# Designing a minibinder against an F-box protein

The surface this binder covers is a stretch of β-sheet on an F-box protein from fabids. It runs from a largely hydrophobic strand near the target's N-terminus, across a sheet face bearing polar side chains, to loops with exposed tryptophans. The 64-residue minibinder pairs its second strand with that N-terminal strand and lays its second helix across the face.

Target sequence: MNCMMFIFFRPRSRWSCQITDAGLIRISYAKCIGNLTSISLWGLTGITDEGVVQLISRTRSLRHLNVGGTFITDESLFAIAKSCPKMETIVLWSCRHVTKNGLIALVGQCLKLKSMNVWGTRVPVECLNNLLIMSPTLQIKI

Starting binder: MKTLAEIYEEKKKEILGDKVESITRKELDEDNGFVYLVVPKENETELFNRVADMEFDFGEEYMS

Predicted structure:
């Protein structure tokens, strides 16, 4: 059996102030973290780019990421583009601080990216067209 | 009366429930509530997408 891992928040912890960058930084040092292929950080409003960048820097095998409903910025997307070359799916719904620059970095550097959900971001339609020119087979969910 | 956390876990269990017995999981950090699951490679993409779709729908219905 190939080892493929999800990290799921526990609901009690997600709706408390205990899920923060410190938590992400702590799990980034777990022995098995480099084998992680799928992560959901959906709705963790207490995290910032600092925690995400630290975690992502140690998860090079990552193929699926959900950061929907978080307050990350392009800084996290730049880190993902640099650190996660195997990325296939990224979910960014309602990440209102993401701009075209972060998306361009993702599409330009995550060459295996197959699906990107940008519902509820402030990214203009012309940017989405440019991303499809860069990667014609990419599915952009809006 | 169910909490949002309980509703979320029920919806997640509906997706993962029959996969859980073929999945070994180990909590990384009980205080932070992170849990990881080991899933067969052929199921990973489907399971991720179904959970992500549920999380999107949950956010639309229950969160502001």
């Amino acid at each position: 059996m190939n080892c493929m891992m999800f990290i799921f928040f526990r609901p009690r912890s997600r709706w408390s102030c205990q899920i923060t960058d410190a938590g992400l930084i702590r799990i980034s040092y777990a022995k098995c973290i480099g084998n992680l292929t799928s992560i959901s950080l959906w709705g963790l409003t207490g995290i910032t780019d600092e925690g995400v960048v630290q975690l992502i820097s140690r998860t090079r095998s990552l193929r699926h990421l959900n950061v929907g409903g978080t307050f990350i910025t392009d800084e996290s997307l730049f880190a993902i583009a640099k650190s996660c070359p195997k990325m296939e799916t990224i979910v960014l719904w309602s990440c209102r601080h993401v701009t075209k620059n972060g998306l361009i970095a993702l599409v330009g550097q995550c060459l295996k990216l197959k699906s990107m959900n940008v519902w509820g971001t402030r990214v203009p339609v012309e940017c989405l067209n440019n991303l499809l020119i860069m990667s014609p087979t990419l599915q952009i969910k809006i | 009366m169910k909490t949002l956390a309980e509703i979320y876990e029920e919806k997640k269990k509906e997706i993962l429930g029959d996969k859980v017995e073929s999945i070994t999981r180990k909590e990384l950090d009980e205080d932070n509530g992170f849990v990881y699951l080991v899933v067969p490679k052929e199921n990973e993409t489907e399971l991720f997408n179904r959970v992500a779709d549920m999380e999107f729908d949950f956010g639309e219905e229950y969160m502001s």

All structures and binding effects here are computed, and none has been measured. Each variant is compared with the working design, meaning the best so far, and only an improvement replaces it. Target residues are always labelled as such; all others belong to the binder.

## The paired strand and the first helix

The first change is Tyr36Ile, in the second strand, and this binder is predicted to bind more strongly than the starting one. Tyr36 rests against target Met5 and Cys32, whereas Ile36 makes a backbone hydrogen bond with target Phe6. Val35 also takes over from Phe34 against target Ile27. Isoleucine is β-branched and favors strands, so it may help the pairing settle into a better alignment. This becomes the working design.

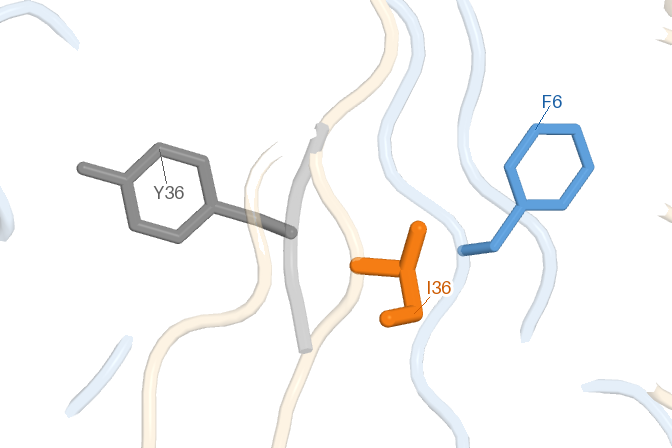
Tyr36Ile beside target Phe6, with the old binder laid onto the new pose; in the close-ups, old side chains are gray, new ones orange and target residues blue. These views use one predicted model apiece and draw its polar contacts as dashes; some don't hold up in repeat predictions, and the text doesn't count them.

The Val39Ile variant, at the end of that strand, is modelled as neither stronger nor weaker. Valine only grazes target Asn2, and isoleucine just brushes target Met1 as well, so the extra carbon finds little to bury. A new salt bridge from Glu30 to target Arg26 brings no evident gain.

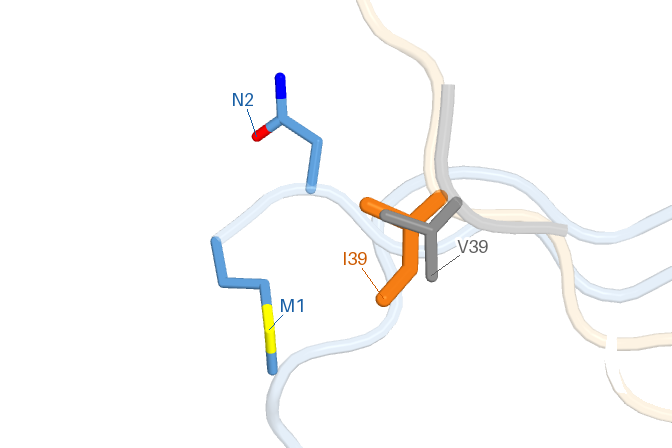
Val39Ile with target Met1 and Asn2.

If Leu4Lys, in the first helix, is tested, it should come out level with the working design. Both side chains lie against target Trp15, plausibly because lysine's hydrocarbon stem can stand in for leucine. The binder does sit somewhat differently, with the Leu28 backbone now hydrogen bonding to target Arg26.

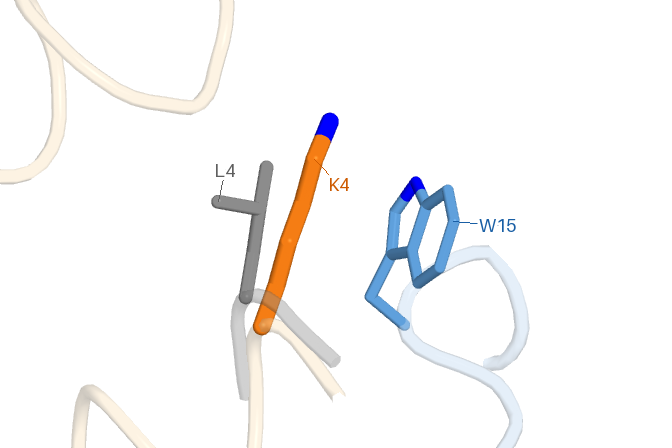
Leu4Lys with target Trp15.

## The sheet face and the strand beside it

Next come Ala5Ser in the first helix and Phe48Lys and Glu55Phe in the second, together predicted to bind far more weakly. No reliable bound structure emerges, so only the old contacts can guide us. Ala5 touches target Trp15, Phe48 nestles among target Met4, Ser38, His64, Leu65, Asn66 and Thr89, and Glu55 hydrogen bonds to target Ser40 and Asn66. Putting a charge in the ring's place and removing those hydrogen bonds could each be costly.

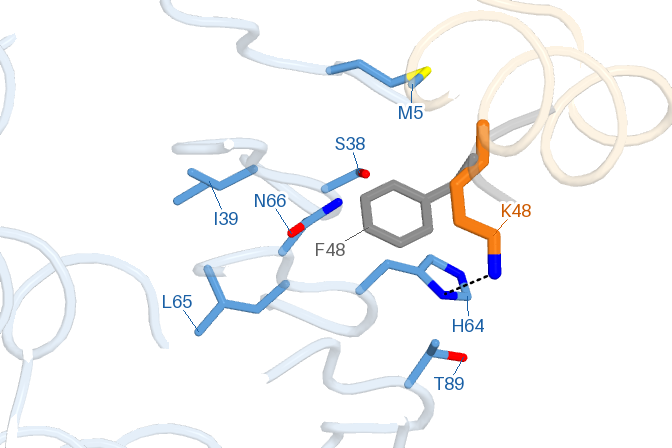
Phe48Lys with target Ser38, His64, Leu65, Asn66 and Thr89.

Built from the working design, the Phe34Tyr variant is expected to bind about equally well. Phe34, in the second strand, leans on target Phe8, while tyrosine only skims target Phe8 through Pro11 and Ile19. The added hydroxyl finds no clear partner and seems simply to be tolerated.

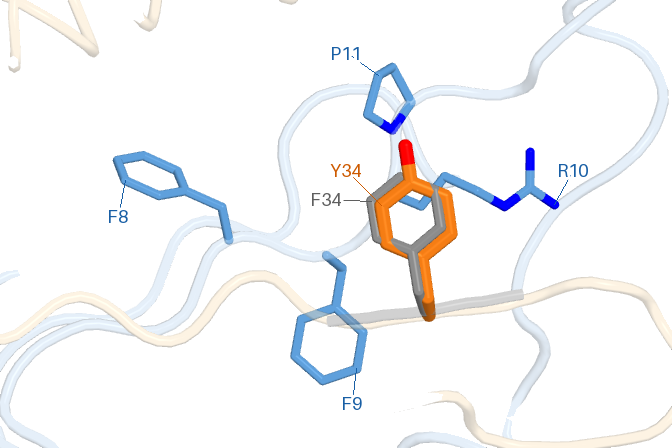
Phe34Tyr with target Phe8, Phe9, Arg10 and Pro11.

A variant combining Val39Ile with Phe56Gln and Gly59Tyr, both in the second helix, should come out ahead. Phe56 lies against target Trp93 and Trp119; glutamine keeps the former contact and hydrogen bonds to target Asn117. Gly59 hardly reaches target Trp42, but tyrosine sets a ring against target Trp93. Elsewhere, Tyr8 and Glu55 gain hydrogen bonds to target Trp42, and Asp53 forms a salt bridge with target Lys141.

Ile39 remains peripheral and was neutral alone, which points to the helix changes without separating them. All three are carried forward.

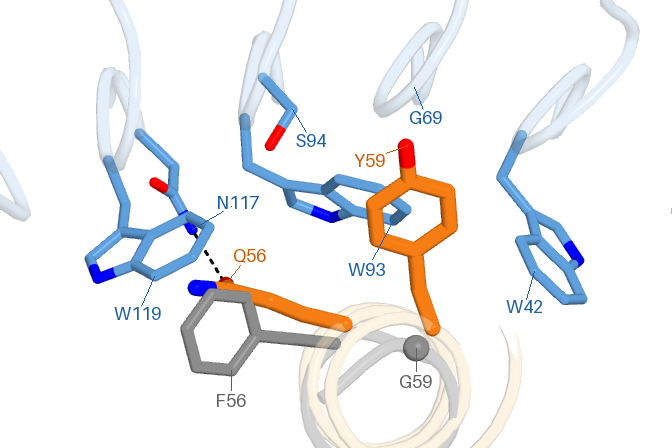
Phe56Gln and Gly59Tyr with target Trp42, Trp93, Asn117 and Trp119.

## Along the second strand

With Leu4Ile, Asn32Ile and Gly33Val together, predicted binding is far weaker. Position 4 has no lasting target contact either way. At the start of the second strand, Ile32 presses on target Ile19, which asparagine only brushed, while Val33 merely grazes target Phe8 and Arg10. Further along, Ile36 and Val38 lose their backbone hydrogen bonds to target Phe6 and Met4. Disturbed strand pairing may explain the drop, though no single change can be blamed.

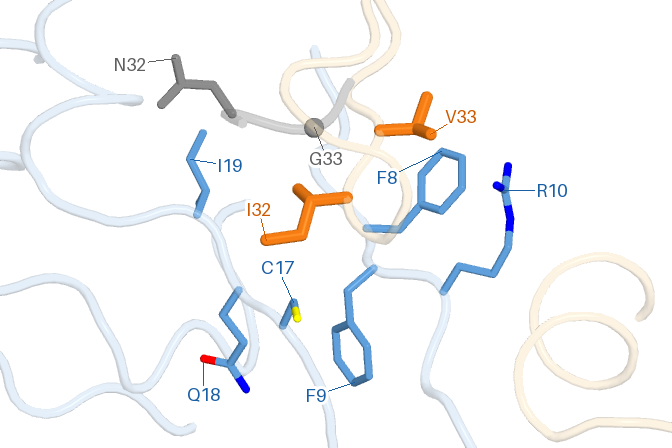
Asn32Ile and Gly33Val with target Phe8, Arg10 and Ile19, the old binder laid onto the new pose.

The Leu37Tyr variant is neither the stronger nor the weaker binder in the prediction. Leucine and tyrosine both rest on target Cys3 and Met5, so this strand position appears to have room for a ring without rewarding it.

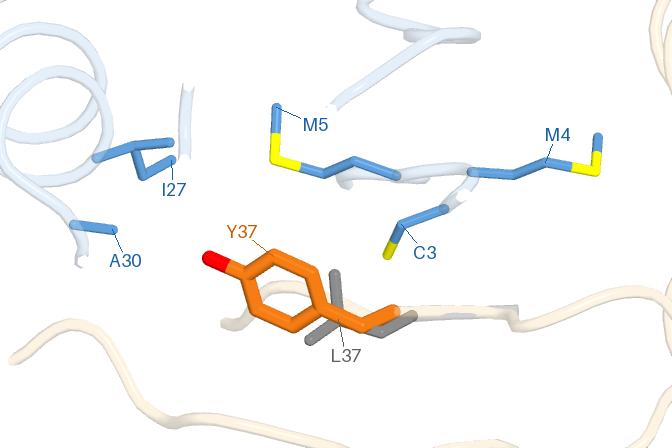
Leu37Tyr with target Cys3 and Met5.

## The second helix and the strands

If Phe34His, Phe48Trp and Glu55Asp are tested together, they should fall behind the working design. His34 keeps the contact with target Phe8 and adds a backbone hydrogen bond to it. Trp48 spreads further than phenylalanine, reaching target Phe6, Ile39 and Ser40 and hydrogen bonding to target Thr89. Asp55 holds on to target Trp42 but loses glutamate's hydrogen bonds to target Ser40 and Asn66. The shorter acid is a plausible cause, although the bulkier Trp48 or the polar His34 could contribute.

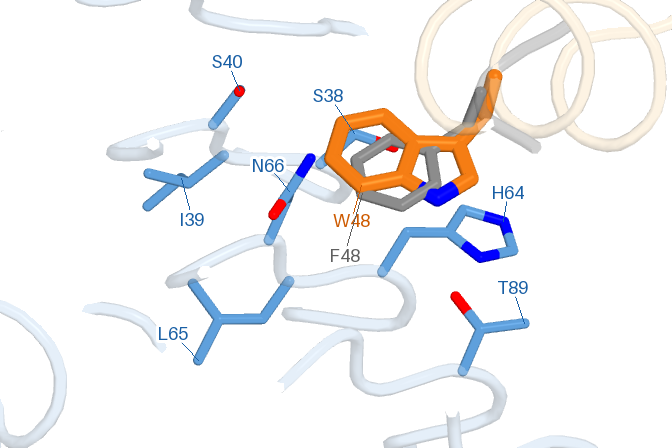
Phe48Trp with target Ser38, Ser40, His64, Asn66 and Thr89.

Arg25Glu, in the first strand, gives a binder predicted to match the working design. Arginine has no persistent partner on the target, whereas glutamate forms a salt bridge with target Arg10, and Glu27 gains another with target Arg12. Meanwhile, the backbone bonds from Ile36 and Val38 to target Phe6 and Met4 disappear. The better charge match may be offset by poorer pairing.

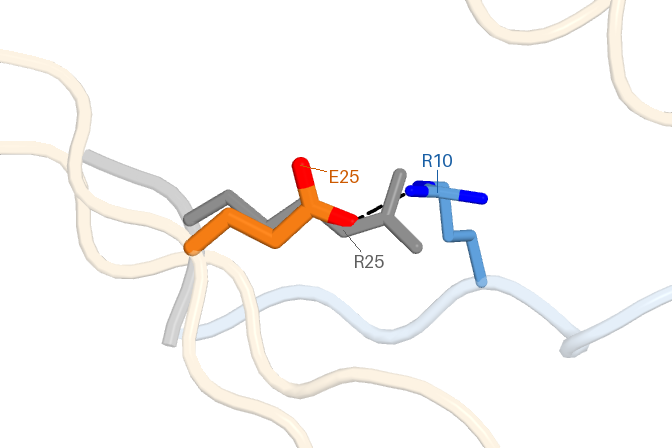
Arg25Glu with target Arg10.

The variant with Phe48His, Asn49Gln and Glu60Tyr, all in the second helix, is modelled as a much weaker binder. His48 hydrogen bonds to target Ser38 and still touches target His64 and Leu65, but gives up target Met4, Asn66 and Thr89. Glu44 loses its own bond to target Ser38. Position 49 only grazes target Thr89 either way, and Tyr60 meets target Trp119 more loosely than glutamate does. The smaller, more polar ring at 48 is a likely contributor.

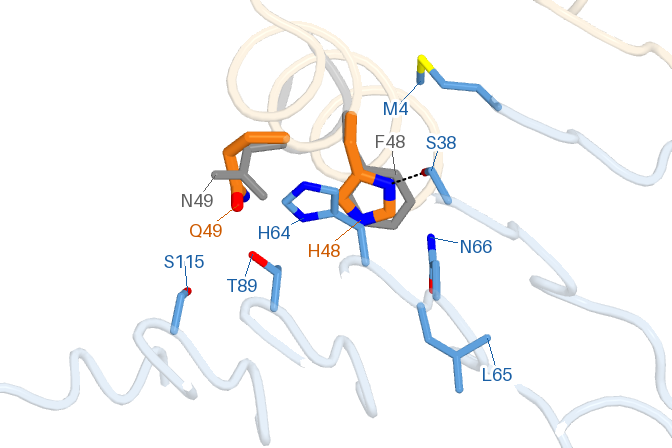
Phe48His and Asn49Gln with target Met4, Ser38, His64, Leu65 and Thr89.

Tyr59Gly, which restores the starting residue, should come out behind the working design. Tyrosine's packing against target Trp93 dwindles to a faint touch, and Tyr8 and Glu55 lose their hydrogen bonds to target Trp42. Glu60 moves against target Trp93, evidently without compensating. This single change shows that Tyr59 contributes, probably by covering the tryptophan and by supporting the helix better than glycine.

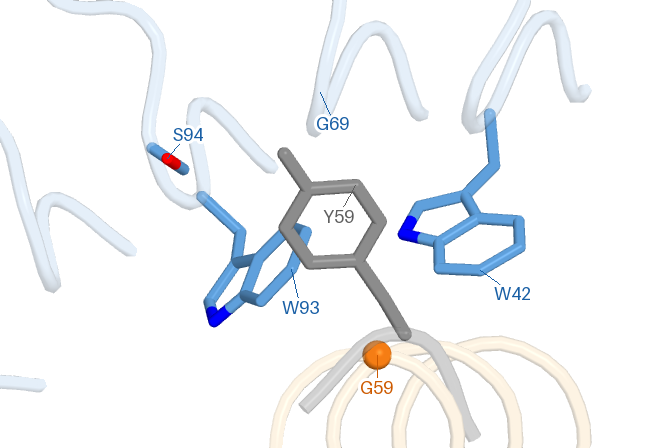
Tyr59Gly with target Trp42 and Trp93.

Combining Asn32Asp, Leu37Phe and Phe48Leu gives far weaker predicted binding. Asp32 trades a slight contact with target Ile19 for slight ones with target Arg10 and Cys17, and Phe37 keeps target Met5 but loses target Cys3. Leu48 picks up target Phe6 while falling short of target Leu65, Asn66 and Thr89. The hydrogen bonds from Glu44 to target Ser38 and from Thr45 to target His64 also go. This suggests a loosened helix, but the three changes are not separated.

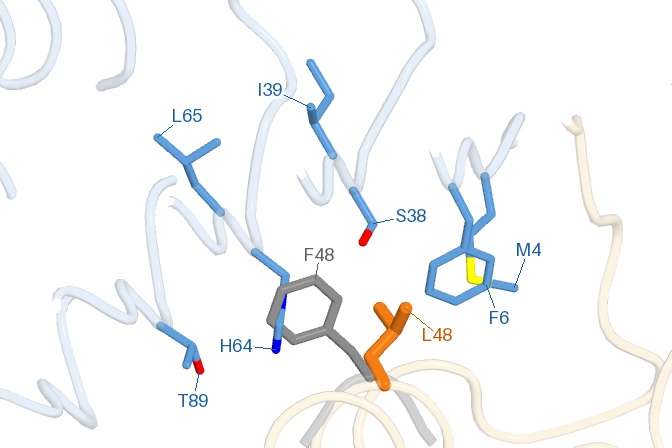
Phe48Leu with target Met4, Phe6, His64, Leu65 and Thr89.

## The loop and the start of the second strand

The Asp31Ile variant, in the loop between the strands, is computed to be far weaker. Aspartate has no regular target contact and isoleucine only brushes target Arg26, so the direct contacts explain little. Aspartate often stabilizes turns, and replacing it may reshape this one. That would fit Leu28 leaving target Ile19 and Val35 leaving target Ile27.

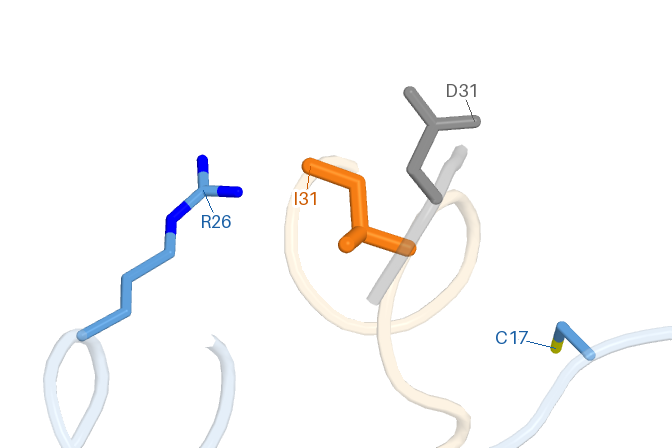
Asp31Ile with target Cys17 and Arg26.

If Glu21Lys, Asn32Ile and Glu60Lys are tested together, they should finish ahead of the working design. In the first strand, Lys21 reaches target Met1, where glutamate had no stable contact. Lys60 lies against target Trp119, as glutamate did. Ile32 turns a glancing contact with target Ile19 into packing among target Phe9, Cys17, Gln18 and Ile19. The Glu30 backbone gains a hydrogen bond to target Arg10, while Ile36 loses its bond to target Phe6.

Burying isoleucine in that mostly nonpolar patch is an attractive explanation. However, it is never tried alone, and it also appeared in the much weaker variant with Leu4Ile and Gly33Val. All three changes join the working design.

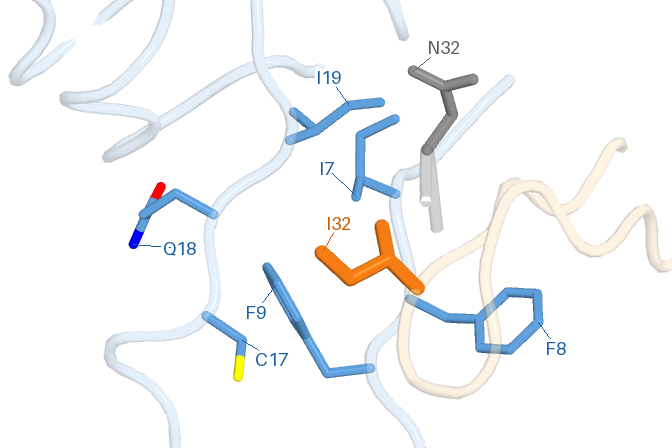
Asn32Ile with target Phe9, Cys17, Gln18 and Ile19, the old binder laid onto the new pose.

Gly33Val on its own is predicted to weaken binding. The backbone hydrogen bond to target Phe8 survives, but Asp31 leaves target Ser13, Glu6 leaves target Pro11, and Tyr8 loses its hydrogen bond to target Trp42. A branched side chain may crowd or stiffen this spot enough to displace its neighbors. That could also account for part of the earlier loss with Val33 beside Ile32.

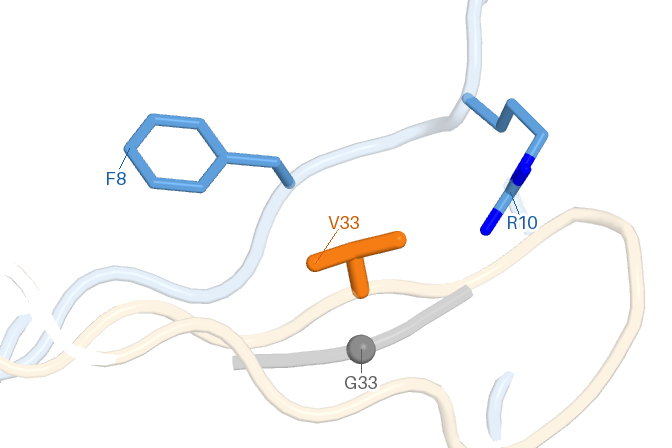
Gly33Val with target Phe8 and Arg10.

## The second helix around target His64

The Phe48Leu variant, now a single change, is modelled as far weaker toward the target. Leucine retains target Ser38 and His64 but loses target Met4, Leu65, Asn66 and Thr89. Even the distant backbone bonds from Glu30 and Asp31 to target Arg10 vanish. Hydrophobicity alone seems insufficient here, and the broad, flat ring probably helps seat the whole binder.

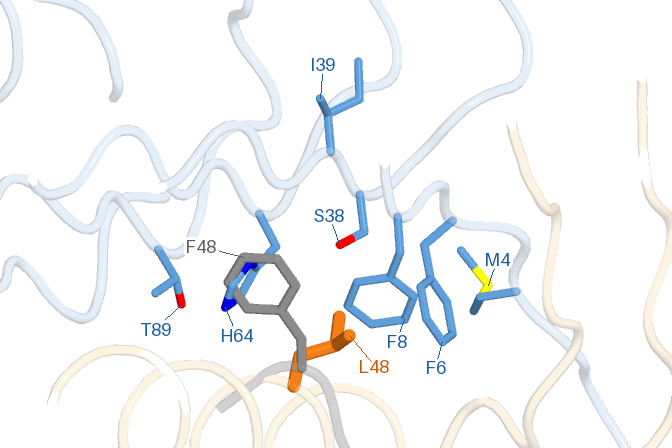
Phe48Leu with target Met4, Ser38, His64 and Thr89.

Thr45Asn should come out level with the working design. Both small polar side chains hydrogen bond to target His64, which likely explains the tolerance. Phe48 gains contact with target Ile39 and Glu44 loses its salt bridge with target Arg63, with no clear net effect. Threonine stays.

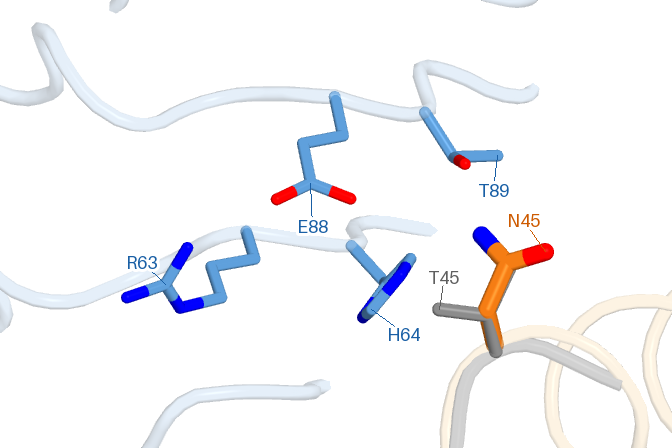
Thr45Asn with target Arg63 and His64.

## What this target wants from a binder

The best design carries Glu21Lys, Asn32Ile, Tyr36Ile, Val39Ile, Phe56Gln, Gly59Tyr and Glu60Lys. It is predicted to bind far better than the starting binder, and its interface is modelled with confidence.

Final binder: MKTLAEIYEEKKKEILGDKVKSITRKELDEDIGFVILVIPKENETELFNRVADMEQDFYKEYMS

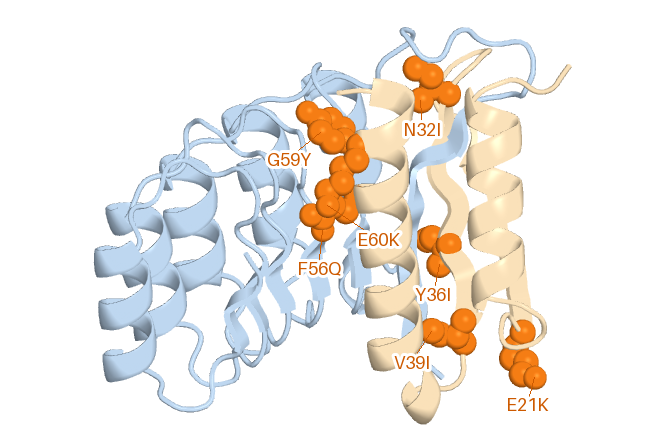
The whole final complex, with the target in pale blue, the binder in pale orange and side chains that differ from the start as orange spheres.

The predictions favor a binder that extends the target's sheet. In the final model, Gly33, Val35, Leu37 and Ile39 pair with the backbone of target Phe8, Phe6, Met4 and Asn2. Isoleucine is preferred to tyrosine at 36, and glycine to valine at 33. Asp31 is worth keeping in the loop. Ile32 fits against target Phe9 and Ile19, though its benefit is seen only alongside Lys21 and Lys60.

On the second helix, the predictions favor phenylalanine at 48 beside target His64, and tyrosine at 59 against target Trp42 and Trp93. Polar side chains complete the surface: Glu44 reaches target Ser38 and Arg63, threonine or asparagine at 45 bonds to target His64, Glu55 reaches target Ser40, Trp42 and Asn66, and Gln56 meets target Asn117. The cases for Glu55 and Gln56 rest on combined changes.

Positions 4, 25, 34, 37 and 39 each accept the substitution tried alone there with little predicted effect. The changes to avoid are leucine at 48, isoleucine at 31, valine at 33 and glycine at 59. More broadly, every variant that replaces Phe48 is predicted to bind more weakly, even when the newcomer adds a hydrogen bond.